Target sequence: MRMTLAAALVFAALGSPALASDQETVRAFYTDVLTDPAGTTEERYYELFSPDVVSIPAPPGGEGAQGMLNTIAFLGQVVPDLVWEPQEIIDLDDGRFVVRSLFRGTPVGPFFGVDPATGKSFEAMSIDILTVENGRIVLTYHLEDWTSVVAQLTAE

Starting binder sequence: MKVYVYKRDGTLADSDDPEIKEVAEKVAEKYDLSDDVNITIFIQDNGYSYFFLDDRGDYFSGEI

The predicted pose of the binder on its target:
């Protein structure tokens, strides 16, 4: 059987990009899970996240992987136009990534105590520290500027 | 204090349920929350999870 030299080079190149693959996984959290959250599937989520993932603090929907899935479902119902855009992805070269993002949307239901929905939009900053192991996110530390979100939604 | 209740699929549930009111009261007592704080609760298979922003704007979450 003759494999071409190009096939061998492709295989070798694929064997090298573990760090790029991890950065692609990190970016996909924002592009494929948090953005357009109603479109997120459980299948895609578990391609990116370990079933044993820990998030600190627990996200709005509760602890662990199920808590994040609940959060995504909640965001999909309440902020259907949500966009979460990484501005910087900093690779710490030890499996950890620091991500600074802007996230924006227009809630269509009660959100962080803002009720009824005002028709106003928000844009705020988040910072996450993500640990990737074996190609999946296993630990997240996260901070979102929810105070700014509430202020923007209630401004006159 | 307003209480919002969600099912795991992100849809609203009835916040007037006596069991939900008991959960909200337990959370309010645990954190000594003022009446100005709004609590969001998710119904889980074996209990409830919650989150809120306190009067200072600090985020808290937990399970009960």
């Amino acid at each position: 059987m003759r494999m071409t030299l190009a096939a061998a080079l492709v295989f070798a190149a694929l064997g090298s990009p573990a760090l790029a693959s991890d950065q692609e996984t990190v970016r996909a959290f924002y592009t494929d899970v948090l953005t357009d959250p109603a479109g997120t599937t459980e299948e895609r989520y578990y391609e990116l996240f370990s079933p044993d993932v820990v998030s600190i603090p627990a996200p709005p929907g509760g602890e662990g992987a199920q808590g994040m899935l609940n959060t995504i479902a909640f965001l999909g119902q309440v902020v259907p136009d949500l966009v979460w855009e990484p501005q910087e992805i900093i690779d710490l070269d030890d499996g950890r990534f620091v991500v600074r993002s802007l996230f924006r949307g227009t809630p269509v239901g009660p959100f962080f105590g803002v009720d009824p929905a005002t028709g106003k939009s928000f844009e705020a900053m988040s910072i996450d520290i993500l640990t990737v192991e074996n190609g999946r996110i296993v630990l997240t530390y996260h901070l979102e500027d929810w105070t700014s979100v509430v202020a923007q939604l209630t401004a006159e | 204090m307003k209480v919002y209740v969600y099912k795991r699929d992100g849809t609203l549930a009835d916040s007037d349920d006596p069991e939900i009111k008991e959960v909200a009261e337990k959370v309010a007592e645990k954190y000594d929350l003022s009446d100005d704080v709004n609590i969001t609760i998710f119904i889980q298979d074996n209990g409830y999870s919650y989150f809120f922003l306190d009067d200072r704007g600090d985020y808290f979450s937990g399970e009960i």

The target is a polyketide cyclase from Alphaproteobacteria, and the binder is a 64-residue minibinder. The site includes the target's loop from Pro57 to Glu63, a helical face bearing Asn70 and Phe74, a loop from Pro110 to Asp115, and a helix carrying Trp146. The binder meets it mainly with its strands.

All structures and effects here come from computer prediction, and none is measured. Each variant is compared with the reference, the best design up to that point.

## Variant 1: positions 6, 8 and 42

Relative to the starting design, tryptophan in place of Tyr6, glutamine in place of Arg8 and histidine in place of Phe42 seem to strongly disfavor complex formation in the model. Binder Phe42, on the second strand, lies against the target's Pro60, Gly61, Asn70 and Phe74, whereas histidine keeps only Phe74. Gln8 loses the target's Asn70, and Trp6 trades a hydrogen bond to the backbone of target Pro110 for extra packing. The cost cannot be assigned to any one replacement.

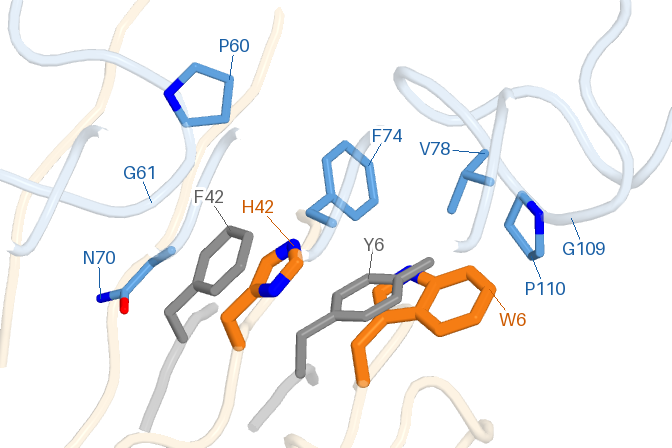
Histidine 42 and tryptophan 6 near target Pro60, Phe74 and Pro110, with old side chains gray, new ones orange and target residues blue. These views use one predicted model apiece and draw its polar contacts as dashes; the text counts only contacts that most of the models share.

## Variant 2: position 49

Glutamate in place of Ser49 is predicted to leave the binder much less able to bind. The serine, on the third strand, hydrogen-bonds to the backbone of target Gly61. Glutamate merely rests against Gly61 and Gly62, and binder Gln44 loses its own bond to Gly61. A long, charged side chain probably fits poorly so close to the target's backbone.

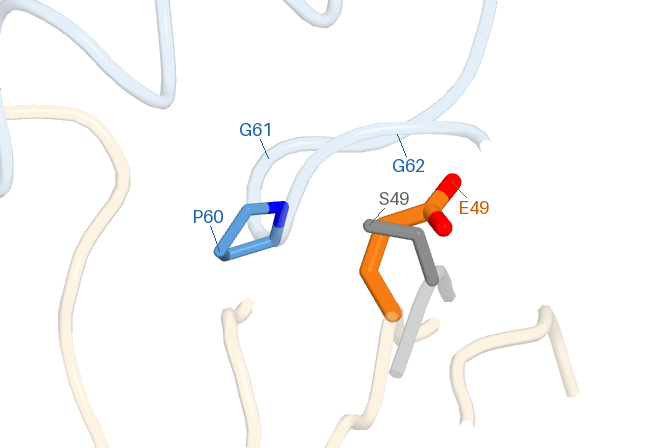
Glutamate in place of Ser49, beside target Pro60, Gly61 and Gly62.

## Variant 3: position 2

With tyrosine in place of Lys2, affinity is estimated to be lower than that of the reference. The lysine, on the first strand, only grazes target Asp115, and tyrosine finds no lasting partner. Losing a positive charge near that aspartate may matter, but the contacts offer no firm explanation.

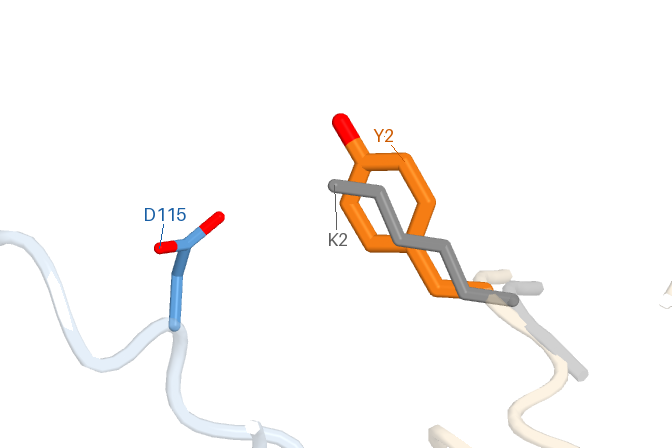
Tyrosine in place of Lys2, with target Asp115.

## Variant 4: position 12

With glutamine in place of Leu12, predicted binding is enhanced, and this variant becomes the reference. The leucine sits in a binder loop with no stable contact to the target, and glutamine only brushes target Pro110. So faint a contact does not explain the gain, though a polar residue may suit this spot better.

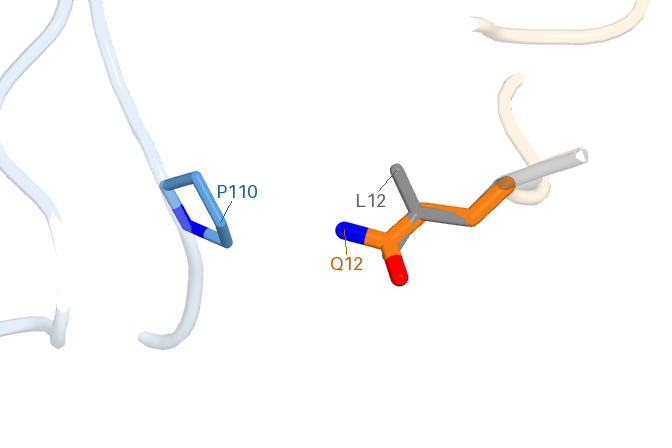
Glutamine in place of Leu12, with target Pro110.

## Variant 5: positions 8, 59 and 61

Computed affinity decreases with lysine in place of Arg8, glutamate in place of Tyr59 and threonine in place of Ser61. In the reference, Tyr59 on the fourth strand nestles among the target's Pro57, Pro60, Phe112 and Trp146 and hydrogen-bonds to the backbone of Ala58. Glutamate gives all this up and brings its negative charge near target Glu144. Lys8 loses arginine's hydrogen bond to target Gln66, while Thr61 keeps serine's contacts with Ala58. Glu59 is a plausible cause, but it is not isolated here.

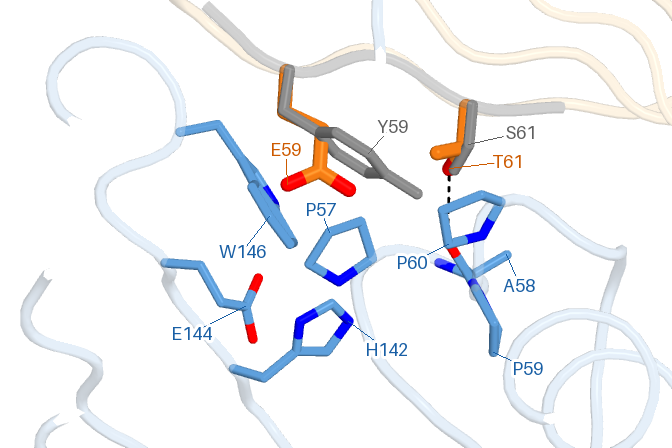
Glutamate 59 and threonine 61 near target Pro57, Ala58, Glu144 and Trp146.

## Variant 6: position 49

The variant with threonine in place of Ser49 has weaker modelled binding than the reference. Serine here lightly touches the target's Gly61 and Gly62. Threonine presses against Gly62, while farther along the sheet the binder's Glu63 loses a hydrogen bond to the backbone of target Glu63. Together with the glutamate result, this suggests little room for anything larger than serine.

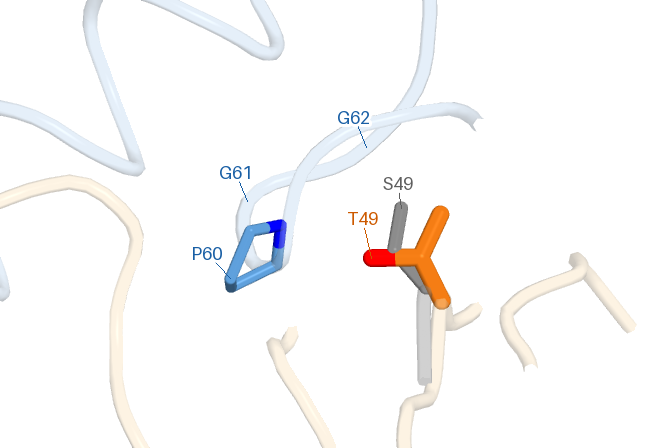
Threonine in place of Ser49, beside target Pro60, Gly61 and Gly62.

## Variant 7: positions 8, 22 and 63

Lysine in place of Arg8, alanine in place of Glu22 and serine in place of Glu63 seem to leave predicted complex formation about unchanged. Lys8 keeps target Asn70 but not Gln66, and binder position 22, in the helix, lies off the interface. Ser63 gives up the backbone hydrogen bond and packing with target Glu63 but also removes a clash of like charges, so these effects may cancel.

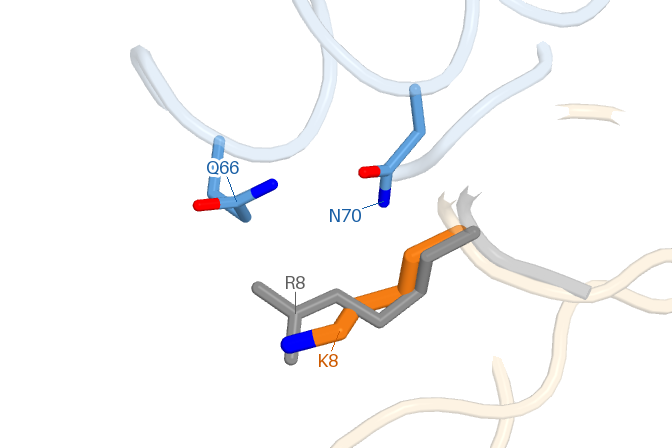
Lysine in place of Arg8, near target Gln66 and Asn70.

## Variant 8: position 51

Methionine in place of Phe51 is expected to leave the binder less able to bind. From the third strand, the phenylalanine bridges the target's Pro60, Phe74 and Phe112. Methionine keeps Pro60 and Phe112 but misses Phe74. In this setting the flexible chain appears to fill the hydrophobic patch less fully, even though binder Ser49 gains hydrogen bonds to the target's backbone.

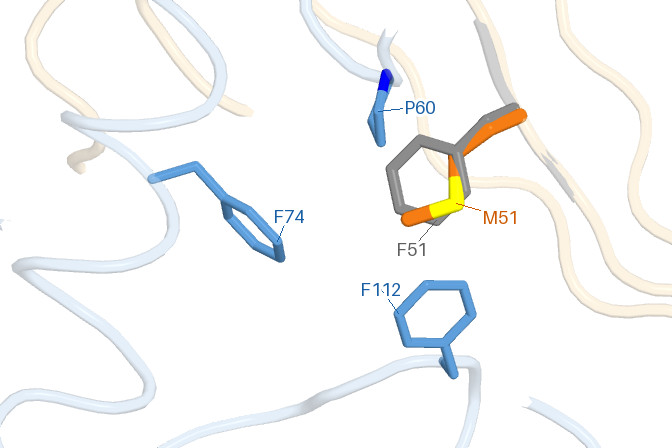
Methionine in place of Phe51, among target Pro60, Phe74 and Phe112.

## Variant 9: position 8

With lysine in place of Arg8 as the only replacement, affinity is estimated to be close to that of the reference. Lysine preserves the positive charge in this binder loop and still lies against target Asn70. The lost hydrogen bond and packing with target Gln66 therefore seem to contribute little.

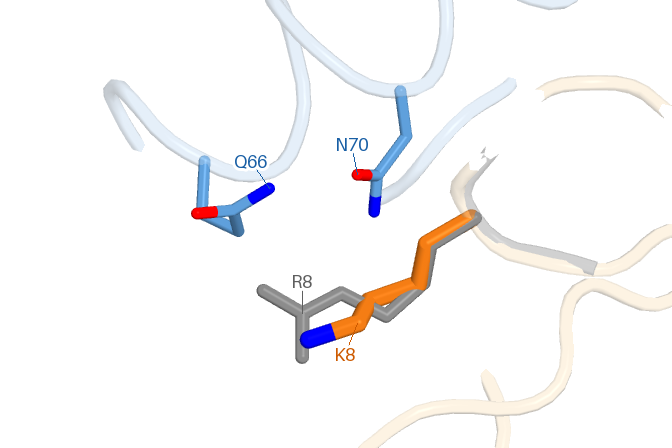
Lysine in place of Arg8, with target Gln66 and Asn70.

## Variant 10: position 59

With histidine in place of Tyr59, predicted binding is sharply reduced. Histidine retains the target's Trp146 but loses Pro57, Pro60, Phe112 and the hydrogen bond to Ala58. Prolines and aromatic residues pack well against a broad ring, and the smaller, more polar histidine probably cannot span them.

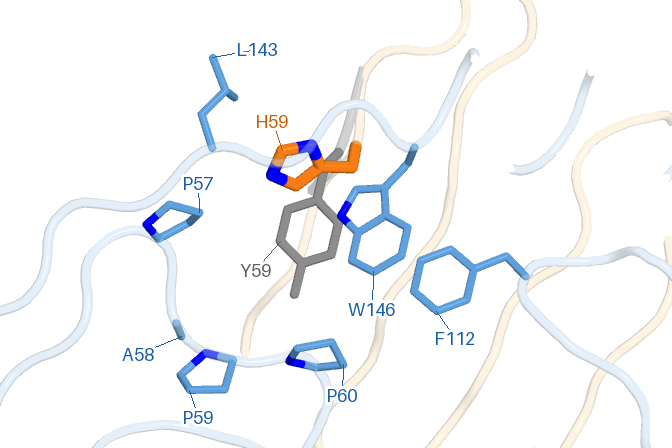
Histidine in place of Tyr59, near target Pro57, Pro60, Phe112 and Trp146.

## Variant 11: positions 6, 8 and 42

Computed affinity falls steeply with glycine in place of Tyr6, alanine in place of Arg8 and methionine in place of Phe42. Glycine has no side chain to cover target Phe74 and may also loosen the first strand. Ala8 only skims the target's helix, Met42 loses target Asn70, and binder Tyr4 lets go of target Asp115. As in variant 1, the individual effects cannot be separated.

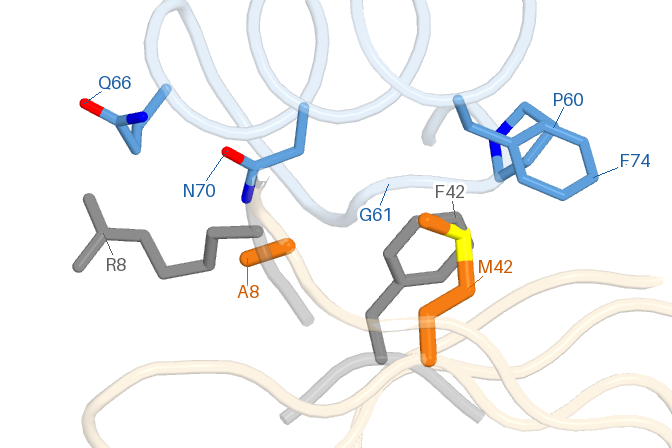
Methionine 42 and alanine 8 near target Pro60, Gln66, Asn70 and Phe74.

## Variant 12: position 61

The variant with threonine in place of Ser61 has modelled binding on par with the reference. Threonine still rests on target Ala58 but lacks serine's hydrogen bond to its backbone, which appears dispensable. Since Lys8 and Thr61 are each neutral alone, Glu59 is the likeliest source of the loss in variant 5.

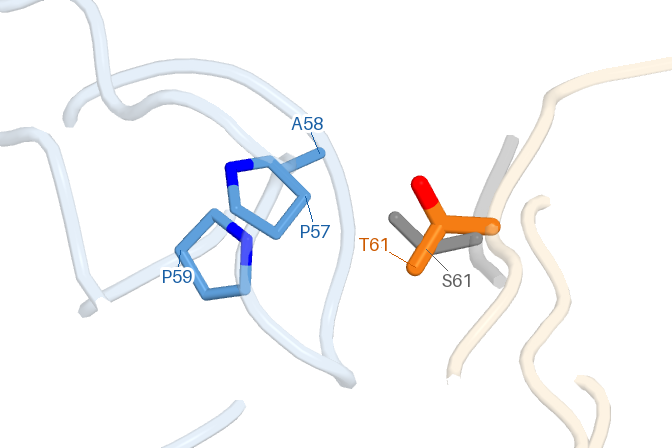
Threonine in place of Ser61, beside target Pro57, Ala58 and Pro59.

## Variant 13: position 59

Isoleucine in place of Tyr59 seems to strongly disfavor complex formation in the prediction. It keeps the target's Phe112 and Trp146 but loses Pro57, Pro60 and the hydrogen bond to Ala58. Hydrophobic character alone is apparently not enough, and tyrosine's reach toward the proline-rich loop probably matters.

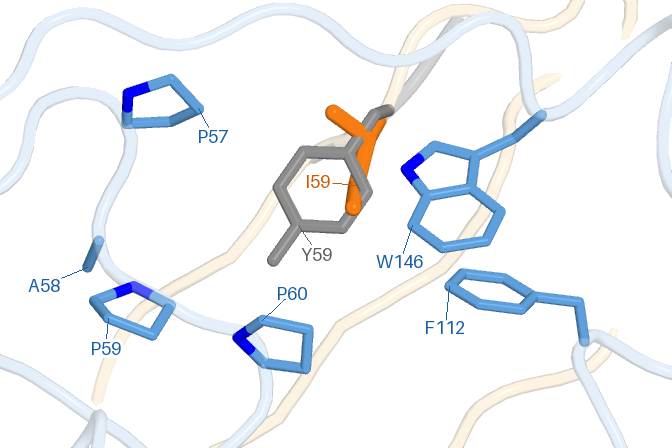
Isoleucine in place of Tyr59, near target Pro57, Pro60, Phe112 and Trp146.

## Variant 14: positions 51, 61 and 64

Methionine in place of Phe51, threonine in place of Ser61 and valine in place of Ile64 are predicted to leave the binder better able to bind, and this variant becomes the reference. Met51 now reaches target Phe74 as well as Pro60 and Phe112. Thr61 bonds to the backbone of target Ala58 and shifts its packing to Pro60, while position 64 stays off the interface.

Elsewhere, binder Tyr6 gains target Val78 and Ser49 bonds to the target's backbone, although Arg8 and Tyr59 lose their hydrogen bonds. Met51 alone is unfavorable, Thr61 alone is neutral and Val64 is untested alone, so the gain can be credited only to the combination.

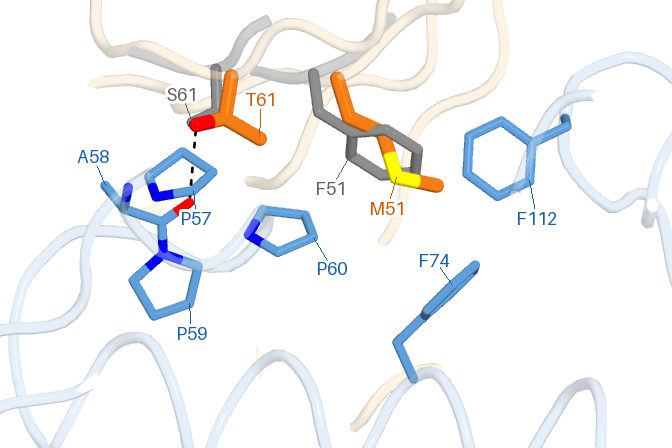
Methionine 51 and threonine 61 near target Ala58, Pro60, Phe74 and Phe112.

## Variant 15: position 8

With lysine in place of Arg8, estimated affinity stays close to that of the new reference. Arginine here contacts only target Asn70, and lysine does the same, so either long, basic side chain seems to serve.

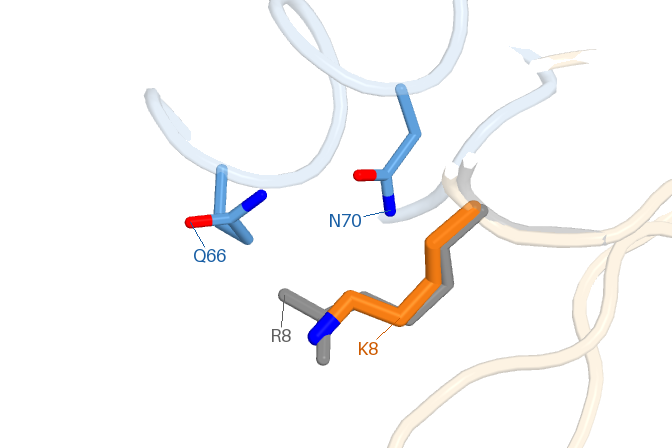
Lysine in place of Arg8 in the new reference, near target Gln66 and Asn70.

## Variant 16: positions 31, 49 and 59

With histidine in place of Tyr31, threonine in place of Ser49 and histidine in place of Tyr59, predicted binding is greatly reduced. Binder position 31, in the helix, does not meet the target. Thr49 keeps the hydrogen bond to the backbone of target Pro60 but loses that to Gly62, and His59 loses target Pro57. Thr49 and His59 are each unfavorable alone in the earlier reference, so both may contribute.

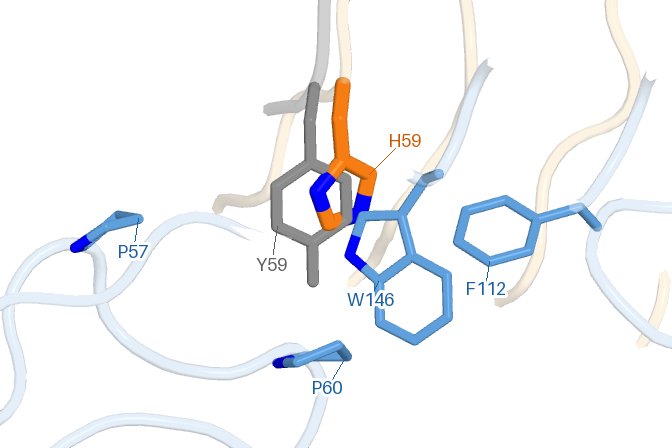
Histidine in place of Tyr59, near target Pro57, Pro60, Phe112 and Trp146.

## The final design

Variant 14 is the best design overall. It carries Gln12, Met51, Thr61 and Val64, has a confidently modelled interface, and is predicted to bind better than the starting design.

Final binder sequence: MKVYVYKRDGTQADSDDPEIKEVAEKVAEKYDLSDDVNITIFIQDNGYSYMFLDDRGDYFTGEV

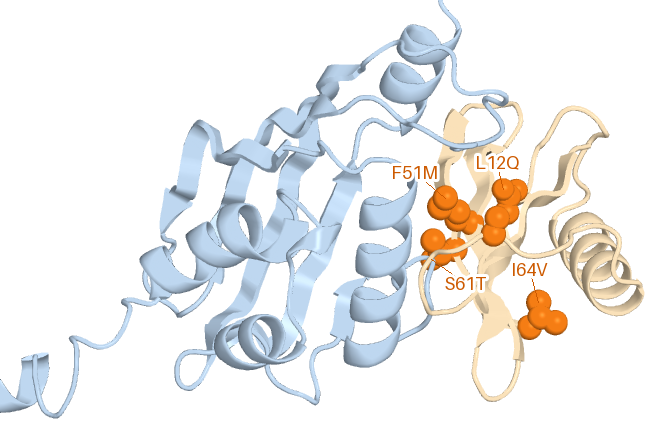
The final complex, with the target pale blue, the binder pale orange and the side chains that differ from the start as orange spheres.

The predictions favor a binder that covers the target's prolines and aromatic residues with large, largely nonpolar side chains. The clearest preference is tyrosine at binder position 59, against target Pro57, Phe112 and Trp146. Position 51 suits phenylalanine, or methionine when accompanied by Thr61 and Val64. Tyr6 and Phe42 around target Phe74 are worth keeping, although they are tested only in groups. Binder Tyr4, Gln44, Leu53 and Gly57 also hold the interface but are never varied.

Beside the target's glycines, the predictions favor a small serine at binder position 49. They also favor glutamine over leucine at 12 and lysine over tyrosine at 2, and accept arginine or lysine at 8 and serine or threonine at 61. They argue against added bulk or negative charge at 49, and against histidine, isoleucine or glutamate at 59.